# A helix and strand against hypoxanthine phosphoribosyltransferase

This site on hypoxanthine phosphoribosyltransferase from Candidatus Coatesbacteria posed a mixed chemical problem: an exposed strand edge offered backbone hydrogen bonds, while the surface beside it set aliphatic and aromatic side chains among lysines. All structures were computed, and every effect on binding was a judgment from a modelled interface, not a measurement.

Target sequence: MNSNIKIKLALDRDAIHQRVNEMGRDISADFKGKDFLLVGVLKGSVCFIADLMRALEVPYTLDFIGVSTYREGTTPSGRVEITYDLQSNFKDRDLLIVEDIVDTGITLDYLLGQLKVRGAKSIAVATLLNKKERRKIDVKTDYVGFEVENKFYVGYGLDYKGMYRHLPFLATLEN

Starting binder sequence: DDALEDALIRIQIRLIEELAEDFDDIEIEVEENPKPGYIEVYIIIEASNSKGTYAKVLRFEIPKDNQ

Computed backbone of the complex, before any changes:
Amino acid sequence: MNSNIKIKLALDRDAIHQRVNEMGRDISADFKGKDFLLVGVLKGSVCFIADLMRALEVPYTLDFIGVSTYREGTTPSGRVEITYDLQSNFKDRDLLIVEDIVDTGITLDYLLGQLKVRGAKSIAVATLLNKKERRKIDVKTDYVGFEVENKFYVGYGLDYKGMYRHLPFLATLEN
Amino acid sequence: DDALEDALIRIQIRLIEELAEDFDDIEIEVEENPKPGYIEVYIIIEASNSKGTYAKVLRFEIPKDNQ
């Protein structure tokens, strides 16, 4: 039985770097004068938030949150759990959530709802990749790096079997 | 098996890393063709930039002893 694996460069280092700097300027203009919390969603946002931090032209406080999705058998349960919570007091603060990719919107919707109930003043979302074709829940994405196809992406924080998050580019993997 | 597939993916990623210095559009395909006693592997490399296209096909035989 034959098998084929195709890996293609999707977004190179320079394209990503340029876009992240553009986003940093746009966010900085919108957040000027605000005392806001910059929140990375672990683990996939690690590269994006590191570069975005260096591109922001306004002060902020950095924090992180980790979430997971439960599965029951072969059926997704739709339940999301916070596995690492914010360490900062965010009540009455403006929050900017930094994601690597938004596809179904389920995790993001849960996160936005939880933080709003817990007293966030406002919540905006920056995502590097927006995979609209996979969307199941209508969620807002205030800053979008790239509109992307329904493919599997690896690199720049996104992993395959826990590996390749370190790559300075994004590639697609097709089998 | 998973070990071979993971090793070939590592090779494909490594090739993209090397070629990304000079090329904008890079595609690496691996074909695995089982044969009696070995696995025939093709690595198909295509890369391009504003100046031209680089293309190469590599062929390997990997002994079957833990399929």
């Amino acid at each position: 039985m034959n098998s084929n694996i195709k890996i293609k460069l999707a977004l190179d280092r320079d394209a990503i770097h340029q876009r992240v700097n553009e986003m940093g300027r746009d966010i900085s203009a919108d957040f000027k004068g605000k005392d806001f919390l910059l929140v990375g969603v672990l683990k996939g946002s690690v590269c994006f938030i590191a570069d975005l931090m260096r591109a922001l032209e306004v002060p902020y406080t950095l924090d992180f949150i980790g979430v997971s999705t439960y599965r029951e058998g072969t059926t997704p349960s739709g339940r999301v759990e916070i596995t690492y919570d914010l360490q900062s007091n965010f009540k009455d603060r403006d929050l900017l959530i930094v994601e690597d990719i938004v596809d179904t919107g389920i995790t993001l919707d849960y996160l936005l709802g939880q933080l709003k109930v817990r007293g966030a003043k406002s919540i905006a979302v920056a995502t590097l990749l927006n995979k609209k074709e996979r969307r199941k829940i209508d969620v807002k994405t205030d800053y979008v790096g790239f509109e992307v196809e329904n493919k599997f992406y690896v690199g720049y924080g996104l992993d395959y079997k826990g590996m390749y998050r370190h790559l300075p580019f994004l590639a697609t993997l097709e089998n | 098996d998973d070990a071979l597939e993971d090793a070939l993916i590592r090779i494909q990623i490594r090739l993209i890393e090397e070629l990304a210095e000079d090329f904008d559009d890079i595609e690496i395909e691996v074909e695995e063709n089982p044969k009696p006693g070995y696995i025939e592997v093709y690595i198909i490399i295509e890369a391009s930039n504003s100046k031209g296209t680089y293309a190469k096909v590599l062929r390997f035989e990997i002994p079957k002893d833990n399929q």

The 67-residue minibinder paired its first strand with the target's backbone from Ser3 to Leu9. Its first helix lay alongside, covering target Ile5, Ile7, Tyr160, Tyr164, Leu167 and Phe169. Each variant was made from, and compared with, the best design so far, called the parent sequence.

## E21I + I26T + E29A

E21I + I26T + E29A was predicted to impair binding severely. Binder Thr26 kept the backbone hydrogen bond to target Leu9 but lost isoleucine's side-chain contact. Ala29 gave up the hydrogen bond to target Asn4, and Ile21 found no stable partner. Binder Glu32 also lost its pairing with target Ser3, suggesting a loosened strand, though no single swap could be blamed.

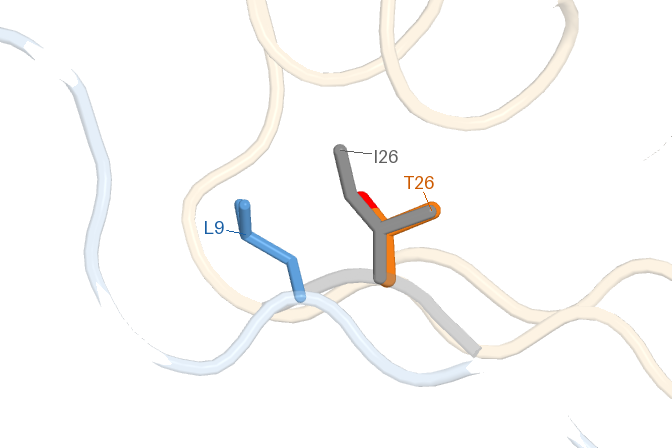
I26T beside target Leu9, with the old side chain gray, the new one orange and target residues blue. Throughout, dashed lines are the polar contacts of just the one model drawn; the text follows the consensus of the predictions, so the two can differ.

## D6E + D24N

With D6E + D24N, predicted affinity was essentially unchanged. The longer Glu6 in the binder helix preserved the salt bridge to target Lys161, without aspartate's close packing. Asn24 removed a negative charge near target Asp12, to no apparent benefit. Neither swap was kept.

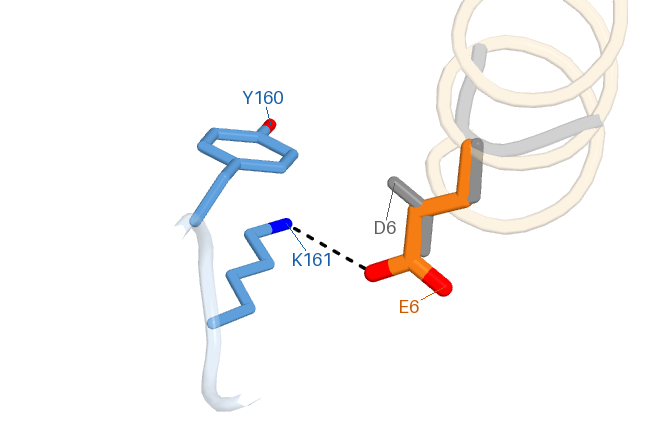
D6E with target Tyr160 and Lys161.

## I13S + D24E

Computed binding went down sharply with I13S + D24E. Binder Ile13 had reached from the helix to target Ile7, Tyr164 and Leu167; the small, polar serine retained only Tyr164. Glu24 merely grazed target Leu9. The salt bridge to target Lys161 passed from binder Asp6 to Glu5, suggesting that the helix shifted as it lost hydrophobic support.

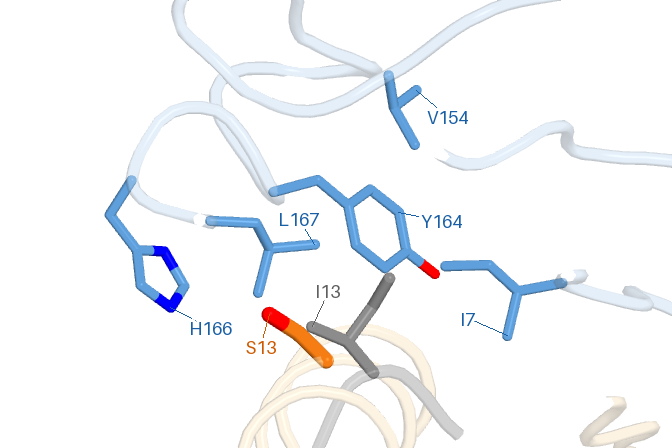
I13S with target Ile7, Tyr164 and Leu167 among the surrounding residues.

## I26V + N33V

I26V + N33V left computed binding about level and was not adopted. Binder Val26 maintained both the backbone bond and the side-chain contact with target Leu9. Val33 still rested against target Asn2 but could not make asparagine's hydrogen bond. Binder Glu31 formed one to Asn2 instead, perhaps compensating.

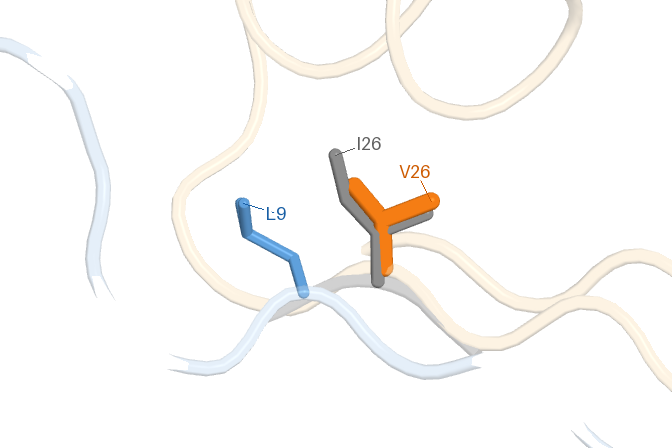
I26V beside target Leu9.

## I13G + D24E

I13G + D24E was expected to reduce affinity greatly. The binder could not be placed reliably, so its new contacts were unknown. Glycine removed the side chain that had met target Ile7, Tyr164 and Leu167, and it also tends to destabilize helices. Either effect was plausible, although the accompanying D24E could not be ruled out.

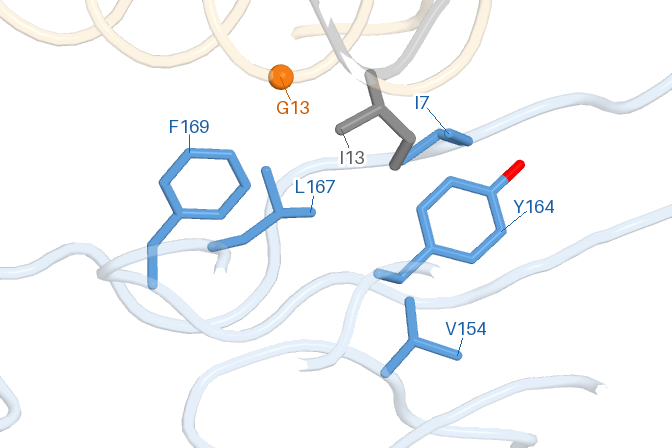
I13G with target Ile7, Tyr164, Leu167 and their neighbours.

## A20V + I26V

A20V + I26V was predicted to improve binding and became the parent sequence. Binder Ala20 had made no lasting contact, whereas the larger valine reached from the helix to target Leu9. Val26 kept its backbone bond to Leu9, but both it and binder Ile16 lost side-chain contact there. Because I26V had appeared in a neutral pair, Val20 was the likelier contributor, though it was never tested alone.

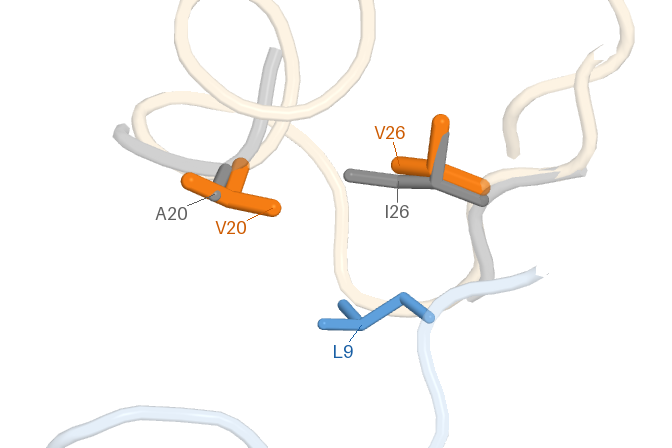
A20V and I26V around target Leu9.

## Q12M + E32L

Predicted affinity increased with Q12M + E32L, and both swaps were carried forward. Binder Gln12 had touched target Ile7 and hydrogen-bonded to the Ile5 backbone. Methionine traded that bond for broader contact along target Ile5, Lys6 and Ile7, a plausible fit for a flexible, nonpolar chain. Leu32 retained the backbone bond to target Ser3, while binder Glu17 gained a hydrogen bond to target His166. The swaps' separate contributions were unresolved.

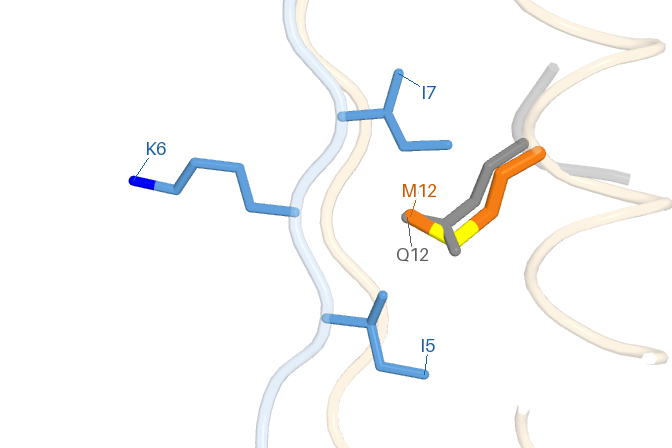
Q12M along target Ile5, Lys6 and Ile7.

## V26F + N33Y

For V26F + N33Y, computed binding fell steeply. Binder Phe26 added contacts with target Leu9 and Phe169, but binder Ile16 and Val20 lost Leu9, and Glu17 lost Phe169. The ring may therefore have crowded the helix off this patch. Tyr33 also abandoned target Asn2, offering a second possible cause.

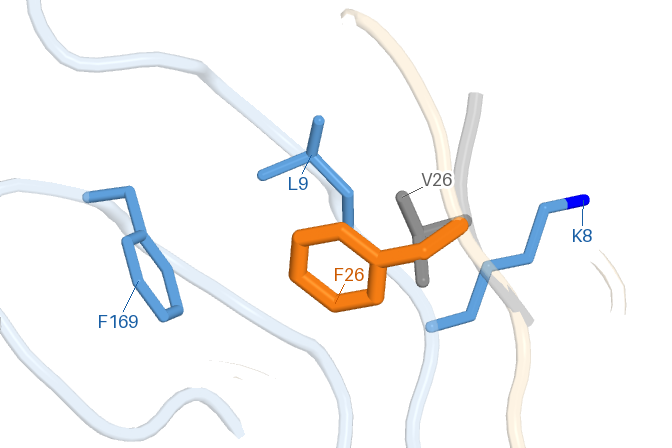
V26F with target Lys8, Leu9 and Phe169.

## E5Y + E27P + N33E

E5Y + E27P + N33E was expected to cause a large loss of affinity. No dependable binding arrangement emerged. In the parent sequence, Glu5 had touched target Ile5, Glu27 had formed a salt bridge with target Lys6, and Asn33 had bonded to target Asn2. Proline was a natural suspect, since it lacks both the charge and a backbone NH and fits poorly within strands, but it was not isolated.

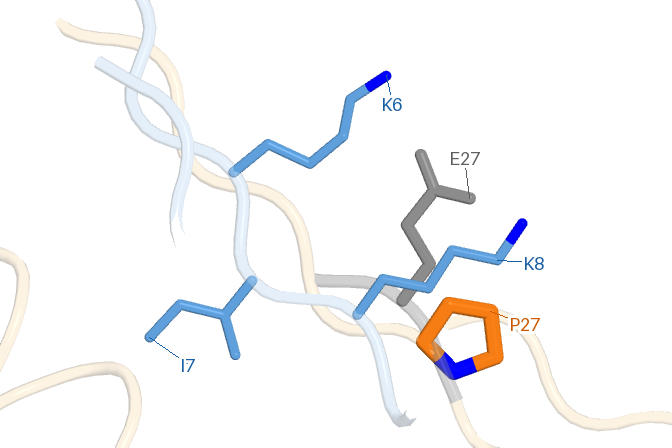
E27P laid onto the parent's pose, with target Lys6, Ile7 and Lys8.

## I9M + D24A

Predicted affinity decreased with I9M + D24A. On the binder helix, Met9 kept target Tyr160 and Leu173 but exchanged Ile5 for Tyr164. Binder Glu5 also left target Ile5, and Asp6 lost its hydrogen bond to target Tyr160. Ala24 was as peripheral as aspartate had been, so branched isoleucine may simply have seated this end of the helix better.

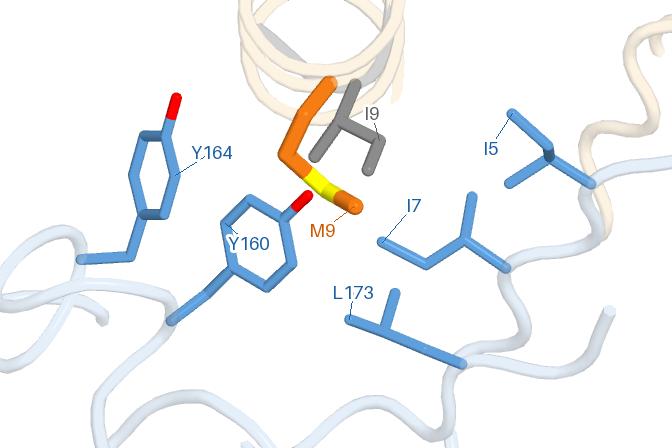
I9M with target Ile5, Ile7, Tyr160, Tyr164 and Leu173.

## I13A + E17N + L32T

I13A + E17N + L32T was predicted to impair binding heavily. Binder Ala13, like serine earlier, reached only target Tyr164. Asn17 stayed against target Leu167 and Phe169 but lost the bond to His166, while Thr32 added a hydrogen bond to target Ser3. The recurring loss of target Ile7 and Leu167 pointed toward position 13, without clearing the other swaps.

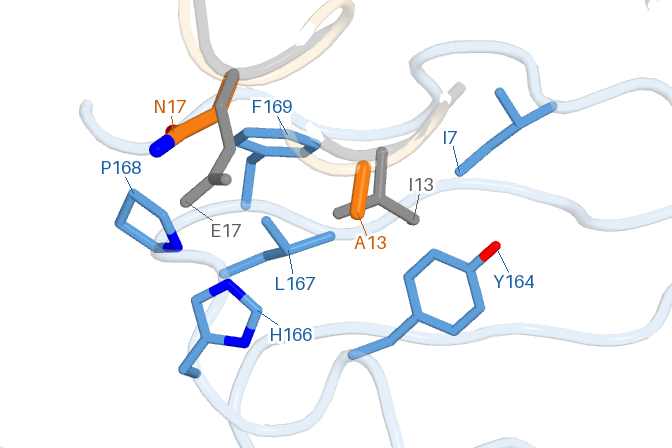
E17N and I13A with target residues including Ile7, Tyr164, His166, Leu167 and Phe169.

## E27D + I28E

Computed binding dropped a long way with E27D + I28E, and the binder's placement became uncertain. Binder Glu27 had lain against target Lys6 and Lys8, and Ile28 had paired with the target Ile7 backbone. Aspartate shortened the reach toward the lysines, while glutamate introduced charge beside a hydrophobic surface. Both also favor strands less than the residues they replaced, which may have undermined the pairing.

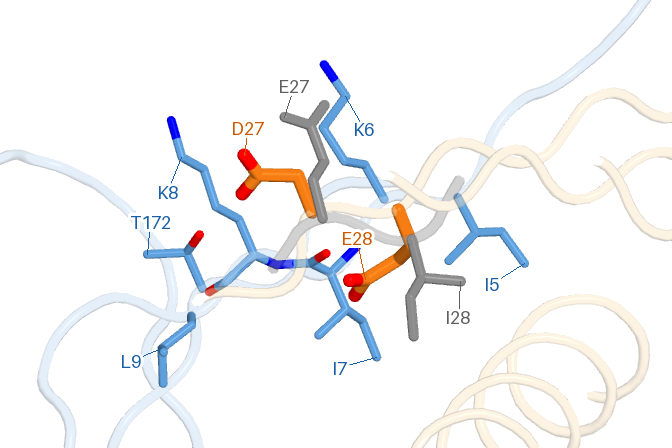
I28E and E27D laid onto the parent's pose, beside the target strand from Ile5 to Leu9.

## I16V + E29V + V30A

I16V + E29V + V30A was expected to enhance affinity, making it the new parent sequence. Binder Val16 kept target Phe169 but released Leu9, which binder Val26 now touched. Val29 exchanged a hydrogen bond to target Asn4 for contact with Lys6, and Ala30 preserved the backbone bond to target Ile5. Smaller side chains may have let helix and strand settle together, but the contacts did not clearly explain the gain.

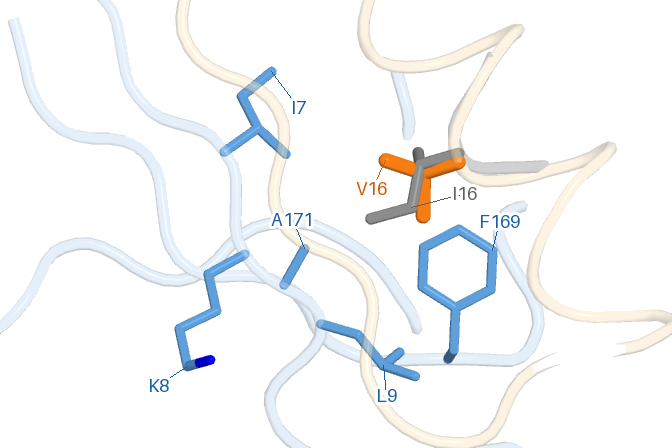
I16V with target Ile7, Leu9, Phe169 and nearby residues.

## D24N + L58I

D24N + L58I made no appreciable difference to predicted affinity and was set aside. Neutralizing binder Asp24 near target Asp12 again brought no evident reward, suggesting that any repulsion was weak. Position 58, in the binder's third strand, had no persistent target contact with either side chain.

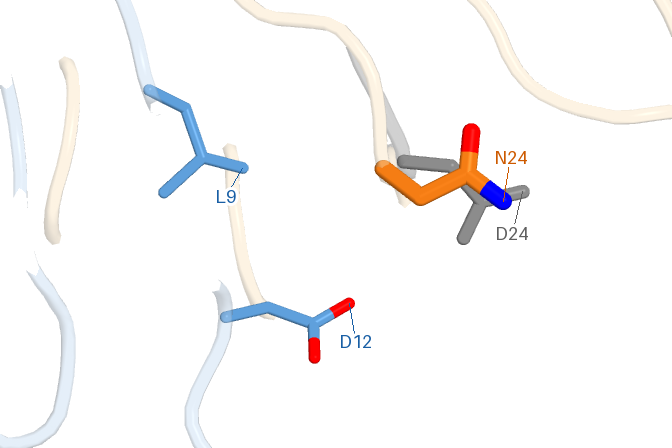
D24N near target Leu9 and Asp12.

## I13T + V29Y

Computed binding went down with I13T + V29Y. Binder Thr13 held target Tyr164 and Leu167 but missed Ile7, and Tyr29 touched target Lys6 as valine had. The decline was milder than in variants carrying serine, glycine or alanine at 13. That fitted threonine partly filling isoleucine's space, although the accompanying swaps differed.

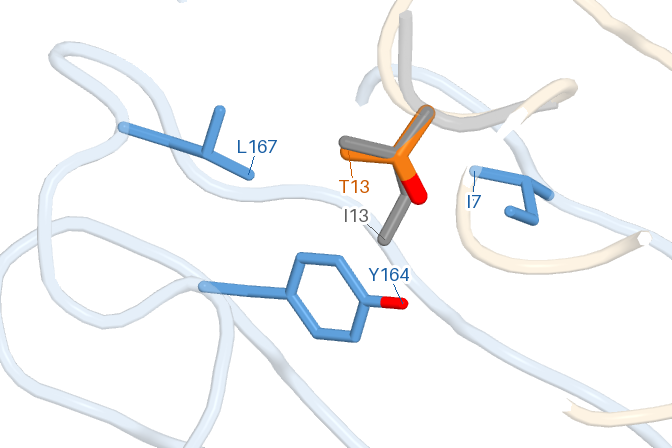
I13T with target Ile7, Tyr164 and Leu167.

## D2E + I28V

D2E + I28V was predicted to leave binding much the same and was not retained. Binder Glu2 gained a salt bridge to target Lys161, perhaps worth little because it was exposed and binder Asp6 already served that lysine. Val28 preserved the backbone bond to target Ile7, consistent with another branched, nonpolar residue suiting the strand.

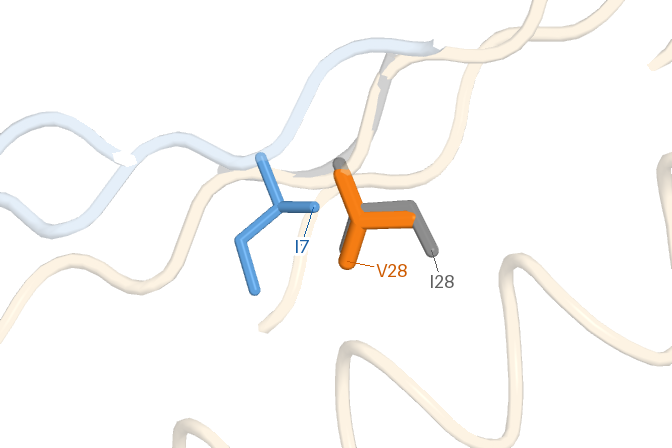
I28V beside target Ile7.

## Q12M + I16V + A20V + I26V + E29V + V30A + E32L

The best design overall combined these swaps. Its modelled interface was confident, and its predicted binding was far better than the starting binder's.

Final binder sequence: DDALEDALIRIMIRLVEELVEDFDDVEIVAELNPKPGYIEVYIIIEASNSKGTYAKVLRFEIPKDNQ

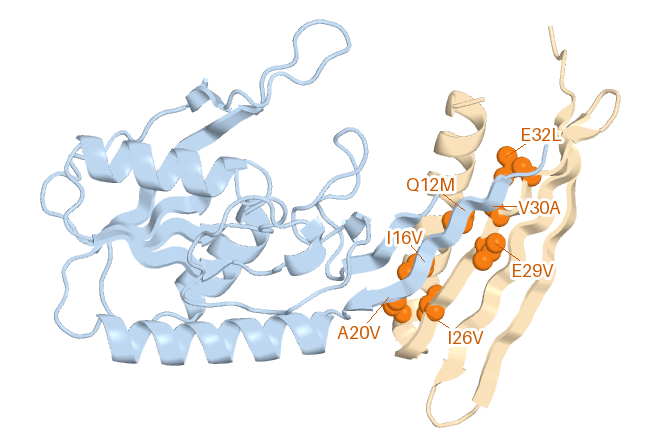
The final complex, with the target pale blue, the binder pale orange and side chains differing from the start shown as orange spheres.

## What this target wanted from a binder

The predictions favored an unbroken strand pairing, with binder positions 26, 28, 30 and 32 bonded to the backbone of target Leu9, Ile7, Ile5 and Ser3. Isoleucine or valine suited 26 and 28, and the best design carried Val29, Ala30 and Leu32.

On the helix, they favored Ile13 spanning target Ile7, Tyr164 and Leu167, and Ile9 against target Ile5, Tyr160 and Leu173. Binder Met12 covered the target strand, while valines at 16 and 20 met the patch formed by target Phe169 and Leu9. Acidic residues at binder 6 and 27 complemented target Lys161 and Lys6, but adding another salt bridge or neutralizing binder Asp24 brought no computed gain.

The changes to avoid were small or polar residues at 13, threonine or a bulky ring at 26, proline within the paired strand and charge at 28. Each was seen only alongside other swaps, so these cautions remained inferences from the predictions.